# Fitting a nanobody to a UspA domain-containing protein

The starting design is a nanobody that sits against helices and neighbouring loops of its target, a UspA domain-containing protein.

Target sequence: MAGVSPGQEVPVVLSVLGRPPTGRPPGVLAACDGSDGSLWALDRAMTEAELFGLPLYVLAVVNPAPAGYPPGMAELVQESVETLVESMADGLRRAVATVLRQRVRPYAGEMSLHVVLGNVIEVLLEASTRQHTLVVGTRGNGGFARLLLGSVSSAAVHHAACPVLVVPAPAEG

Starting nanobody: QLQLVESGGGLVQAGGSMRLSCAASRNIARIVMGWHRQAPGKQRELVAKIFLGMISYADSVKGRFTISRDNTKNTVYLQMNSLKVEDTAVYYCAADDVYSDEEYWGQGTQVTVSS

The predicted pose of the binder on its target:
């Protein structure tokens, strides 16, 4: 995906894929849940991707059932999971659009958005396997998914299959 | 519904400094805030943007202007140093709330830089 040209206001309509990025080609992988921490990390990931001339893969993970489900509940859960996935996809589009719009110079690199069902840490670590860099934030306020980004960054540092860039909150002047 | 009121403009000599303020009528923590300016006979141009501590500047003001905000006061600031005559313009505060798809503008404050 190309960025928006200077002096033009174009609504950004971002497609969201339901599958994890494959790392083909290898790129910058950013975990995003809409929290302040993940948005800071996403902005840094955009810069990293631009500097290296690499694609940017933005990944949100939906965990519908941390504890599993009894038999016979799958149909009801599937309908609510589909709603949650669509809500998370919308949240991801808006989060990415906001970070793009705060930039005076448009983001010029390739970008794809991914919303994937599963365990957050497992999906993220697997997706990192072929990547150049995994970018994660620390804890922050808000977010469309309200995931524990801090535990994700901790797991990434110990277990990711590629270099990890952990982005703390910006220093306040 | 978001109202923006700029203040702090006026007359200043070249090389001087000035701080503009933009008071918002409600919370701006998750809103893209910015400053634009319009010189006589020119189109409005972007000066600076701020969102969650992410800060961007137009090349023409980089190193001289600093955008900041105070979320407890719902206020955005533009500190302008090393002012030049070409910085003379009406300065507008803008808010871009991507989540509600709403854009808001203040009425502007005049900055005049004399040689």
């Amino acid at each position: 995906m190309a960025g928006v040209s200077p002096g033009q206001e174009v609504p950004v309509v971002l497609s969201v894929l339901g599958r994890p990025p494959t790392g083909r080609p290898p790129g910058v992988l950013a975990a995003c849940d809409g929290s302040d921490g993940s948005l800071w990390a996403l902005d840094r990931a955009m810069t990293e991707a631009e500097l290296f001339g690499l694609p940017l893969y933005v990944l949100a993970v939906v965990n519908p059932a941390p504890a599993g489900y009894p038999p016979g509940m799958a149909e009801l859960v599937q309908e609510s999971v589909e709603t949650l996935v669509e809500s998370m996809a919308d949240g991801l589009r808006r989060a990415v659009a906001t970070v793009l719009r705060q930039r005076v110079r448009p983001y010029a690199g390739e970008m794809s958005l991914h919303v994937v069902l599963g365990n957050v840490i497992e999906v993220l670590l697997e997706a990192s396997t072929r990547q150049h860099t995994l970018v994660v934030g620390t804890r922050g306020n808000g977010g469309f998914a309200r995931l524990l980004l801090g535990s994700v960054s901790s797991a990434a540092v110990h277990h990711a299959a590629c270099p990890v860039l952990v982005v703390p909150a910006p220093a306040e002047g | 519904q978001l109202q923006l009121v700029e203040s702090g403009g006026g007359l200043v000599q070249a090389g001087g400094s000035m701080r503009l303020s933009c008071a918002a009528s409600r919370n701006i923590a998750r809103i893209v805030m910015g400053w634009h300016r319009q010189a006589p006979g020119k189109q409005r141009e972007l000066v600076a943007k701020i969102f969650l501590g992410m800060i961007s500047y137009a090349d023409s003001v980089k190193g001289r202007f600093t955008i900041s905000r105070d979320n407890t006061k719902n206020t955005v600031y533009l500190q302008m140093n090393s002012l030049k005559v070409e910085d003379t313009a009406v300065y507008y505060c803008a808010a871009d709330d991507v989540y509600s798809d709403e854009e808001y503008w203040g009425q502007g404050t005049q900055v005049t830089v004399s040689s």

Numbering runs sequentially along each chain, without an antibody scheme. The binder's CDR2 covers target Leu39, Trp40 and Gln102, CDR1 reaches target Asp36, and CDR3 lies along target Arg94, Thr98 and Arg101. All structures are predicted, and each effect reflects a computed assessment of the interface, not a measurement.

Each design is made from the parent, meaning the best design so far, and compared with it.

## Around target Arg101 and Gln102

Binder Phe51 rests against target Leu39, Thr98 and Gln102. What happens when Phe51Tyr adds a hydroxyl?

Predicted affinity falls sharply, and no reliable pose emerges. This parent may have trouble accommodating a polar group at the ring's tip.

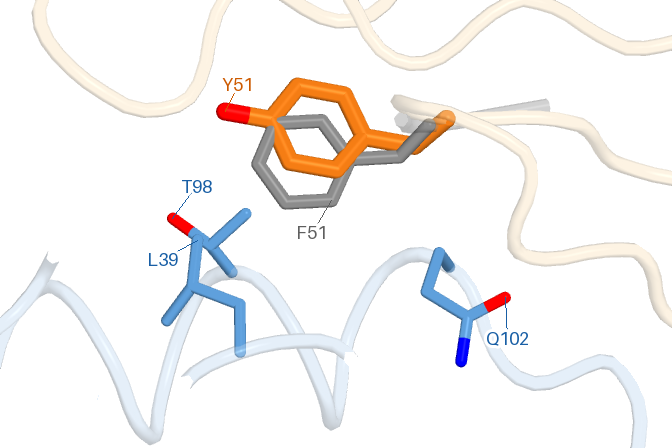
Phe51Tyr is shown with target Leu39, Thr98 and Gln102, the old side chain in gray, the new in orange and the target residues in blue. Dashes in these pictures mark polar contacts in a single prediction; the text follows the consensus of the predictions, so the two can differ.

Binder Lys49 hydrogen-bonds to the backbone of target Arg101 and touches target Gln102. How does Lys49Glu fare?

The design is expected to be a much weaker binder, and its placement is uncertain. Glutamate cannot donate a hydrogen bond to a backbone carbonyl as lysine can, which probably contributes.

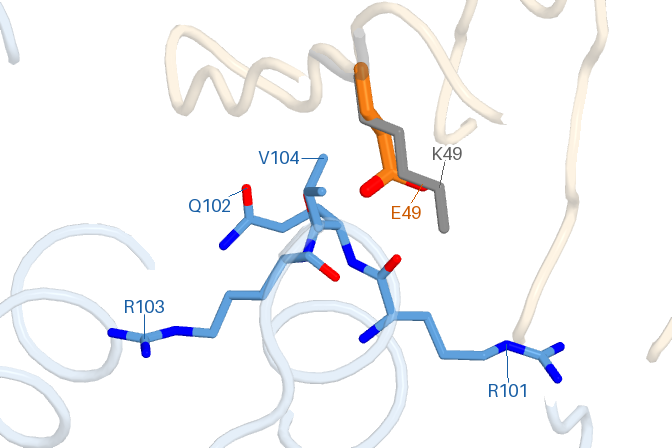
Lys49Glu is overlaid on the parent's pose beside target Arg101, Gln102, Arg103 and Val104.

Binder Val32 contacts target Gln102. What does the extra carbon of Val32Ile do?

Predicted affinity rises, and this design becomes the parent. Ile32 reaches target Thr98 and Arg101 as well as Gln102, although binder Ser56 loses contact with target Arg103. The longer side chain likely fills spare room against the helix.

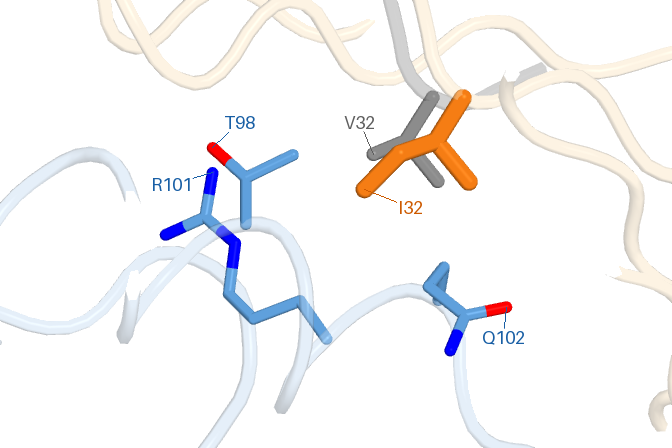
Val32Ile appears with target Thr98, Arg101 and Gln102.

Binder Asp96 forms a salt bridge with target Arg101. What follows from Asp96Phe?

Predicted binding is far weaker, with no dependable pose. Phenylalanine cannot pair with the arginine's charge as a carboxylate does, and its bulk may fit poorly.

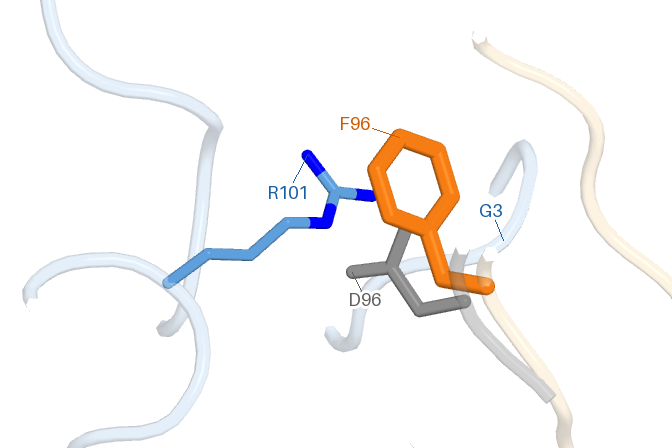
Asp96Phe is shown with target Gly3 and Arg101.

## The CDR1 contacts

Binder Arg30 makes a salt bridge with target Asp36 and a hydrogen bond to the backbone of target Gly34. What is the effect of Arg30Lys?

Predicted affinity hardly moves, so the parent stays. Lys30 keeps the salt bridge without the backbone bond, suggesting that this bond is dispensable. Elsewhere, binder Lys49 gains contact with target Val104, while binder Leu52 leaves target Leu39.

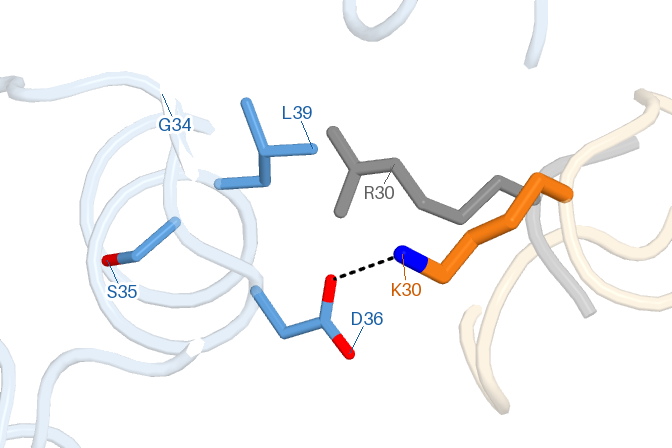
Arg30Lys appears with target Gly34, Ser35, Asp36 and Leu39.

Binder Ile32 nestles against target Thr98, Arg101 and Gln102. How does Ile32Gln compare?

Predicted affinity falls steeply, and the complex cannot be modelled with confidence. Although these neighbours are polar, the site probably presents their carbon portions, which would suit a hydrocarbon better than an amide.

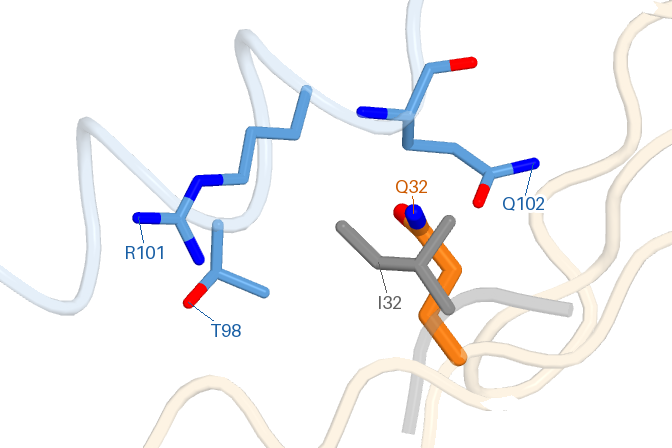
Ile32Gln is shown with target Thr98, Arg101 and Gln102.

## The tip of CDR2

Binder Gly53 only grazes target Pro170 and Ala171. What happens when Gly53Thr supplies a side chain?

The design is expected to be a weaker binder, even though Thr53 now rests on target Pro170. Glycine may allow a turn geometry that branched threonine resists.

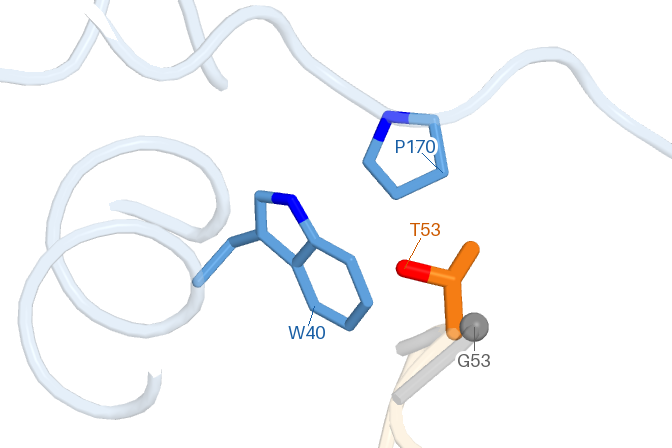
Gly53Thr appears with target Trp40 and Pro170.

Binder Phe51 still contacts target Leu39, Thr98 and Gln102. What does Phe51Tyr do in the parent carrying Ile32?

This time predicted binding is about unchanged, and the mutation is not kept. Tyr51 retains target Thr98 and Gln102 but loses Leu39. Binder Leu52 and Arg30 also lose contacts, while the gains include a salt bridge from binder Asp101 to target Arg101. The two parents differ only at position 32, so isoleucine may steady the interface enough to absorb the hydroxyl.

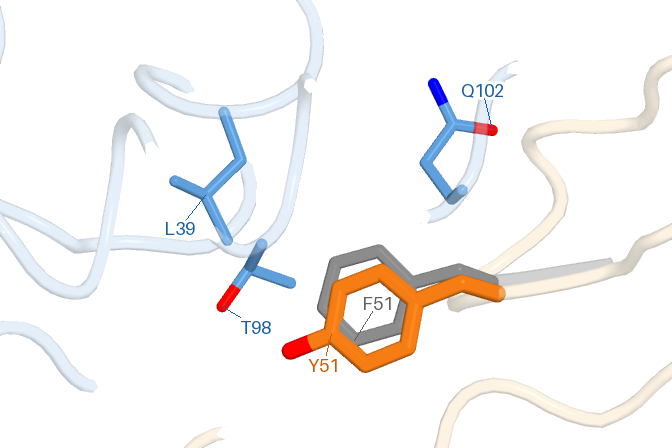
Phe51Tyr is shown with target Leu39, Thr98 and Gln102.

Binder Leu52 lies against target Asp36, Leu39 and Trp40, and its backbone hydrogen-bonds to that tryptophan. What comes of Leu52Gly?

Predicted affinity falls. Gly52 holds no lasting contact and the pose shifts, with binder Tyr99 losing its backbone bond to target Arg94. New contacts elsewhere do not compensate, so leucine probably helps to seat the loop.

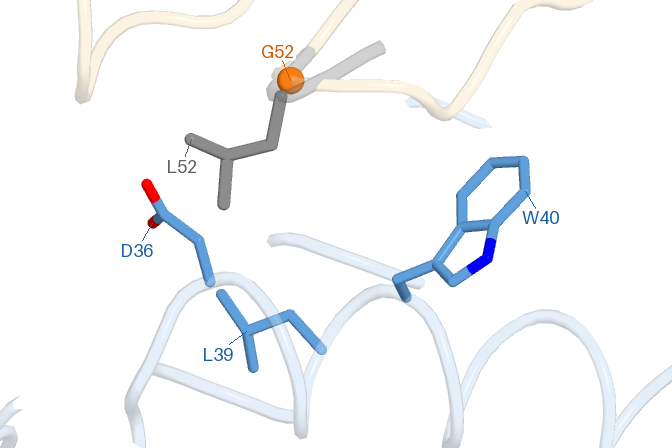
Leu52Gly appears with target Asp36, Leu39 and Trp40.

## Along the helix from target Arg94 to Gln102

Binder Asp97 has no consistent contact with the target. Does Asp97Arg alter the prediction?

Predicted binding is weaker. Arg97 finds no steady partner either, and binder Tyr99 loses its backbone bond to target Arg94, while binder Ser56 regains target Arg103. The cause may be indirect, such as an altered CDR3 shape or repulsion from the target's arginines.

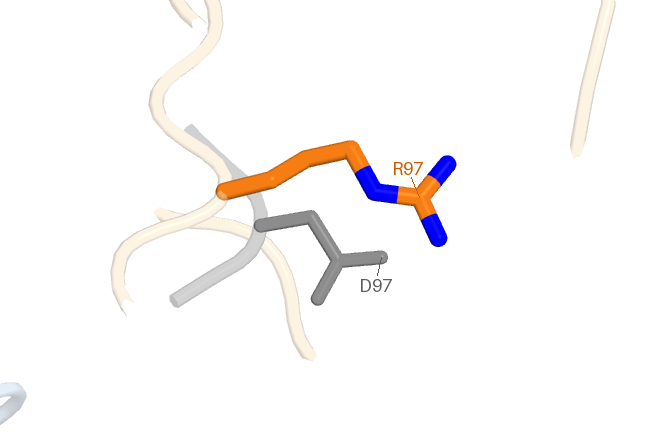
Asp97Arg is shown with no target residue near enough to draw.

Binder Ile32 meets target Thr98, Arg101 and Gln102. How does an aromatic ring fare there, in Ile32Tyr?

This design is expected to be a far weaker binder, and it has no trustworthy pose. Tyrosine is probably too large or too polar for a site that accepts valine, prefers isoleucine and disfavors glutamine.

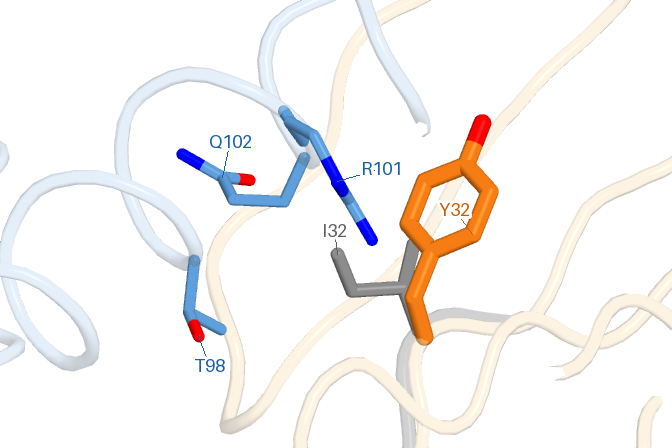
Ile32Tyr is overlaid on the parent's pose beside target Thr98, Arg101 and Gln102.

## CDR2 near target Trp40 and the C-terminal tail

Binder Ile55 makes no persistent contact with the target. What does Ile55Arg bring?

Predicted binding is stronger, and the new parent carries both Ile32 and Arg55. The arginine only brushes target Glu172 and Gly173, while binder Lys49 gains contact with target Val104 and binder Ser56 with target Arg103. A subtle resettling of CDR2 may matter more than the arginine's own contacts.

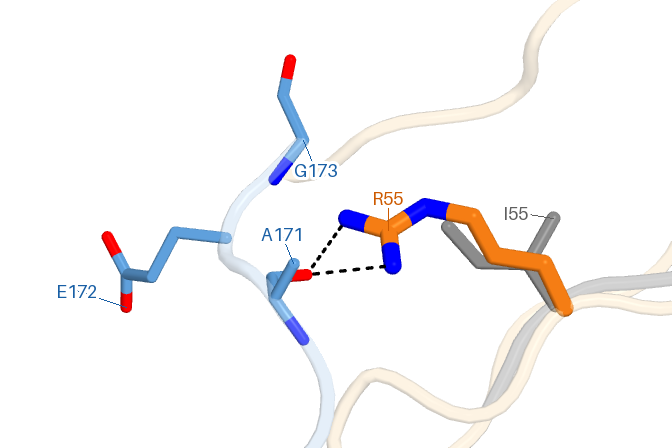
Ile55Arg appears with target Ala171, Glu172 and Gly173.

With binder Arg55 lightly touching target Glu172 and Gly173, what does Arg55Leu change?

Predicted affinity stays about level, and the parent keeps Arg55. Leu55 has no stable contact, so attraction to the acidic tail seems unnecessary. Both leucine and arginine lack isoleucine's branch next to the backbone, which might help, but the contacts do not settle the matter.

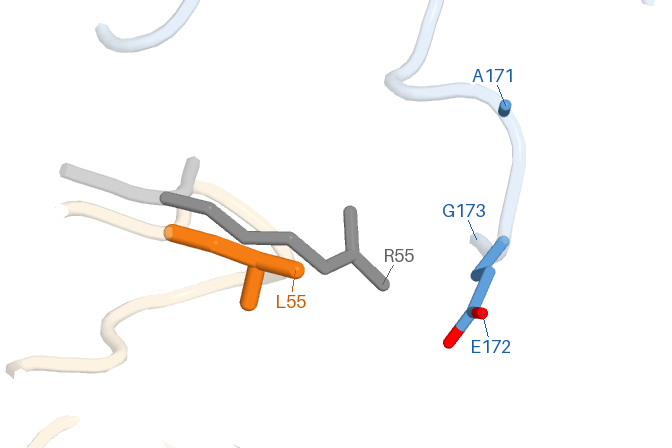
Arg55Leu is shown with target Ala171, Glu172 and Gly173.

Binder Met54 sits among target Leu39, Trp40, Asp43 and Gln102. What is the result of Met54Asp?

Predicted affinity falls a long way, leaving the pose unresolved. Aspartate likely gives up hydrophobic packing while bringing a negative charge near target Asp43.

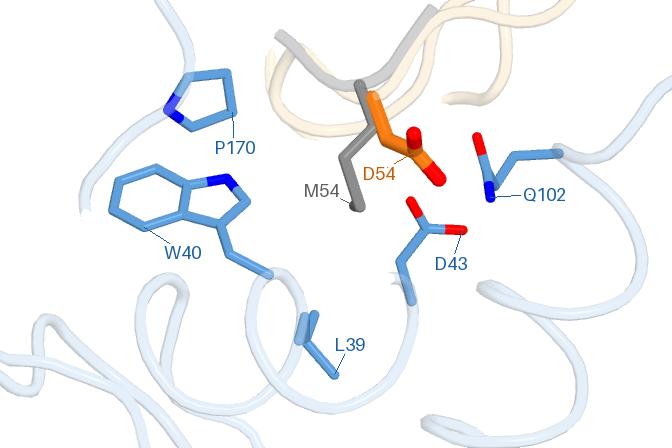
Met54Asp is overlaid on the parent's pose beside target Leu39, Trp40, Asp43, Gln102 and Pro170.

## CDR3 at target Arg101

Binder Asp96 pairs with the charge of target Arg101. How does Asp96Ser fare?

Predicted binding is weaker. Ser96 hydrogen-bonds to target Arg101, and binder Arg69 gains a backbone bond with target Gly173. Serine costs less than phenylalanine does in the earlier parent, suggesting that a neutral hydrogen bond partly replaces the salt bridge.

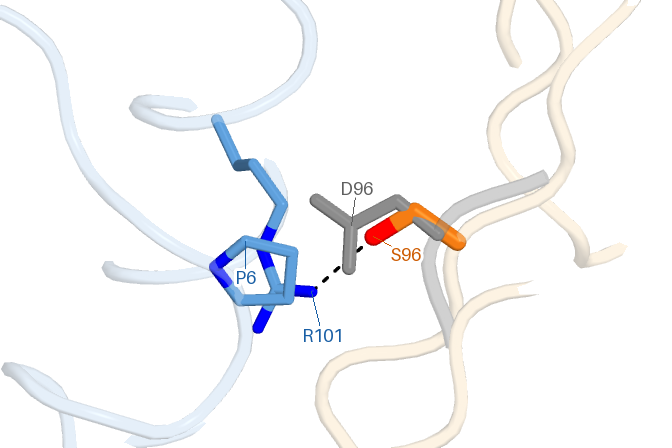
Asp96Ser appears with target Pro6 and Arg101.

## The whole interface

The best design carries Val32Ile and Ile55Arg. It is expected to be a much stronger binder than the starting design, and its interface is modelled with moderate confidence.

Final nanobody: QLQLVESGGGLVQAGGSMRLSCAASRNIARIIMGWHRQAPGKQRELVAKIFLGMRSYADSVKGRFTISRDNTKNTVYLQMNSLKVEDTAVYYCAADDVYSDEEYWGQGTQVTVSS

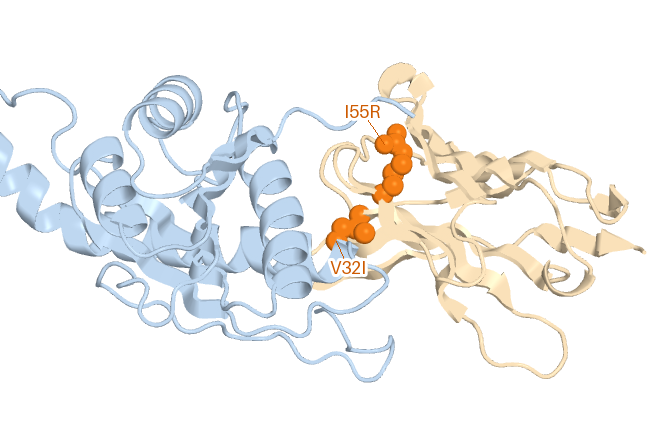
The final complex shows the target in pale blue and the binder in pale orange, with the side chains from Val32Ile and Ile55Arg as orange spheres.

Against target Thr98, Arg101 and Gln102, the predictions favor a medium-sized aliphatic side chain at binder position 32, with isoleucine the best of those tried. They also favor two polar anchors on target Arg101: binder Asp96 for its charge and binder Lys49 for its backbone. Around target Leu39 and Trp40, they favor the binder's hydrophobic Phe51, Leu52 and Met54, with Gly53 at the turn.

The edges allow more choice, as binder position 30 accepts arginine or lysine, and position 55 arginine or leucine. Tyrosine at binder position 51 is tolerated in only one of the two parents tested. The predictions argue against glutamine or tyrosine at binder position 32, acids at 49 or 54, glycine at 52, threonine at 53, loss of the charge at 96, and arginine at 97.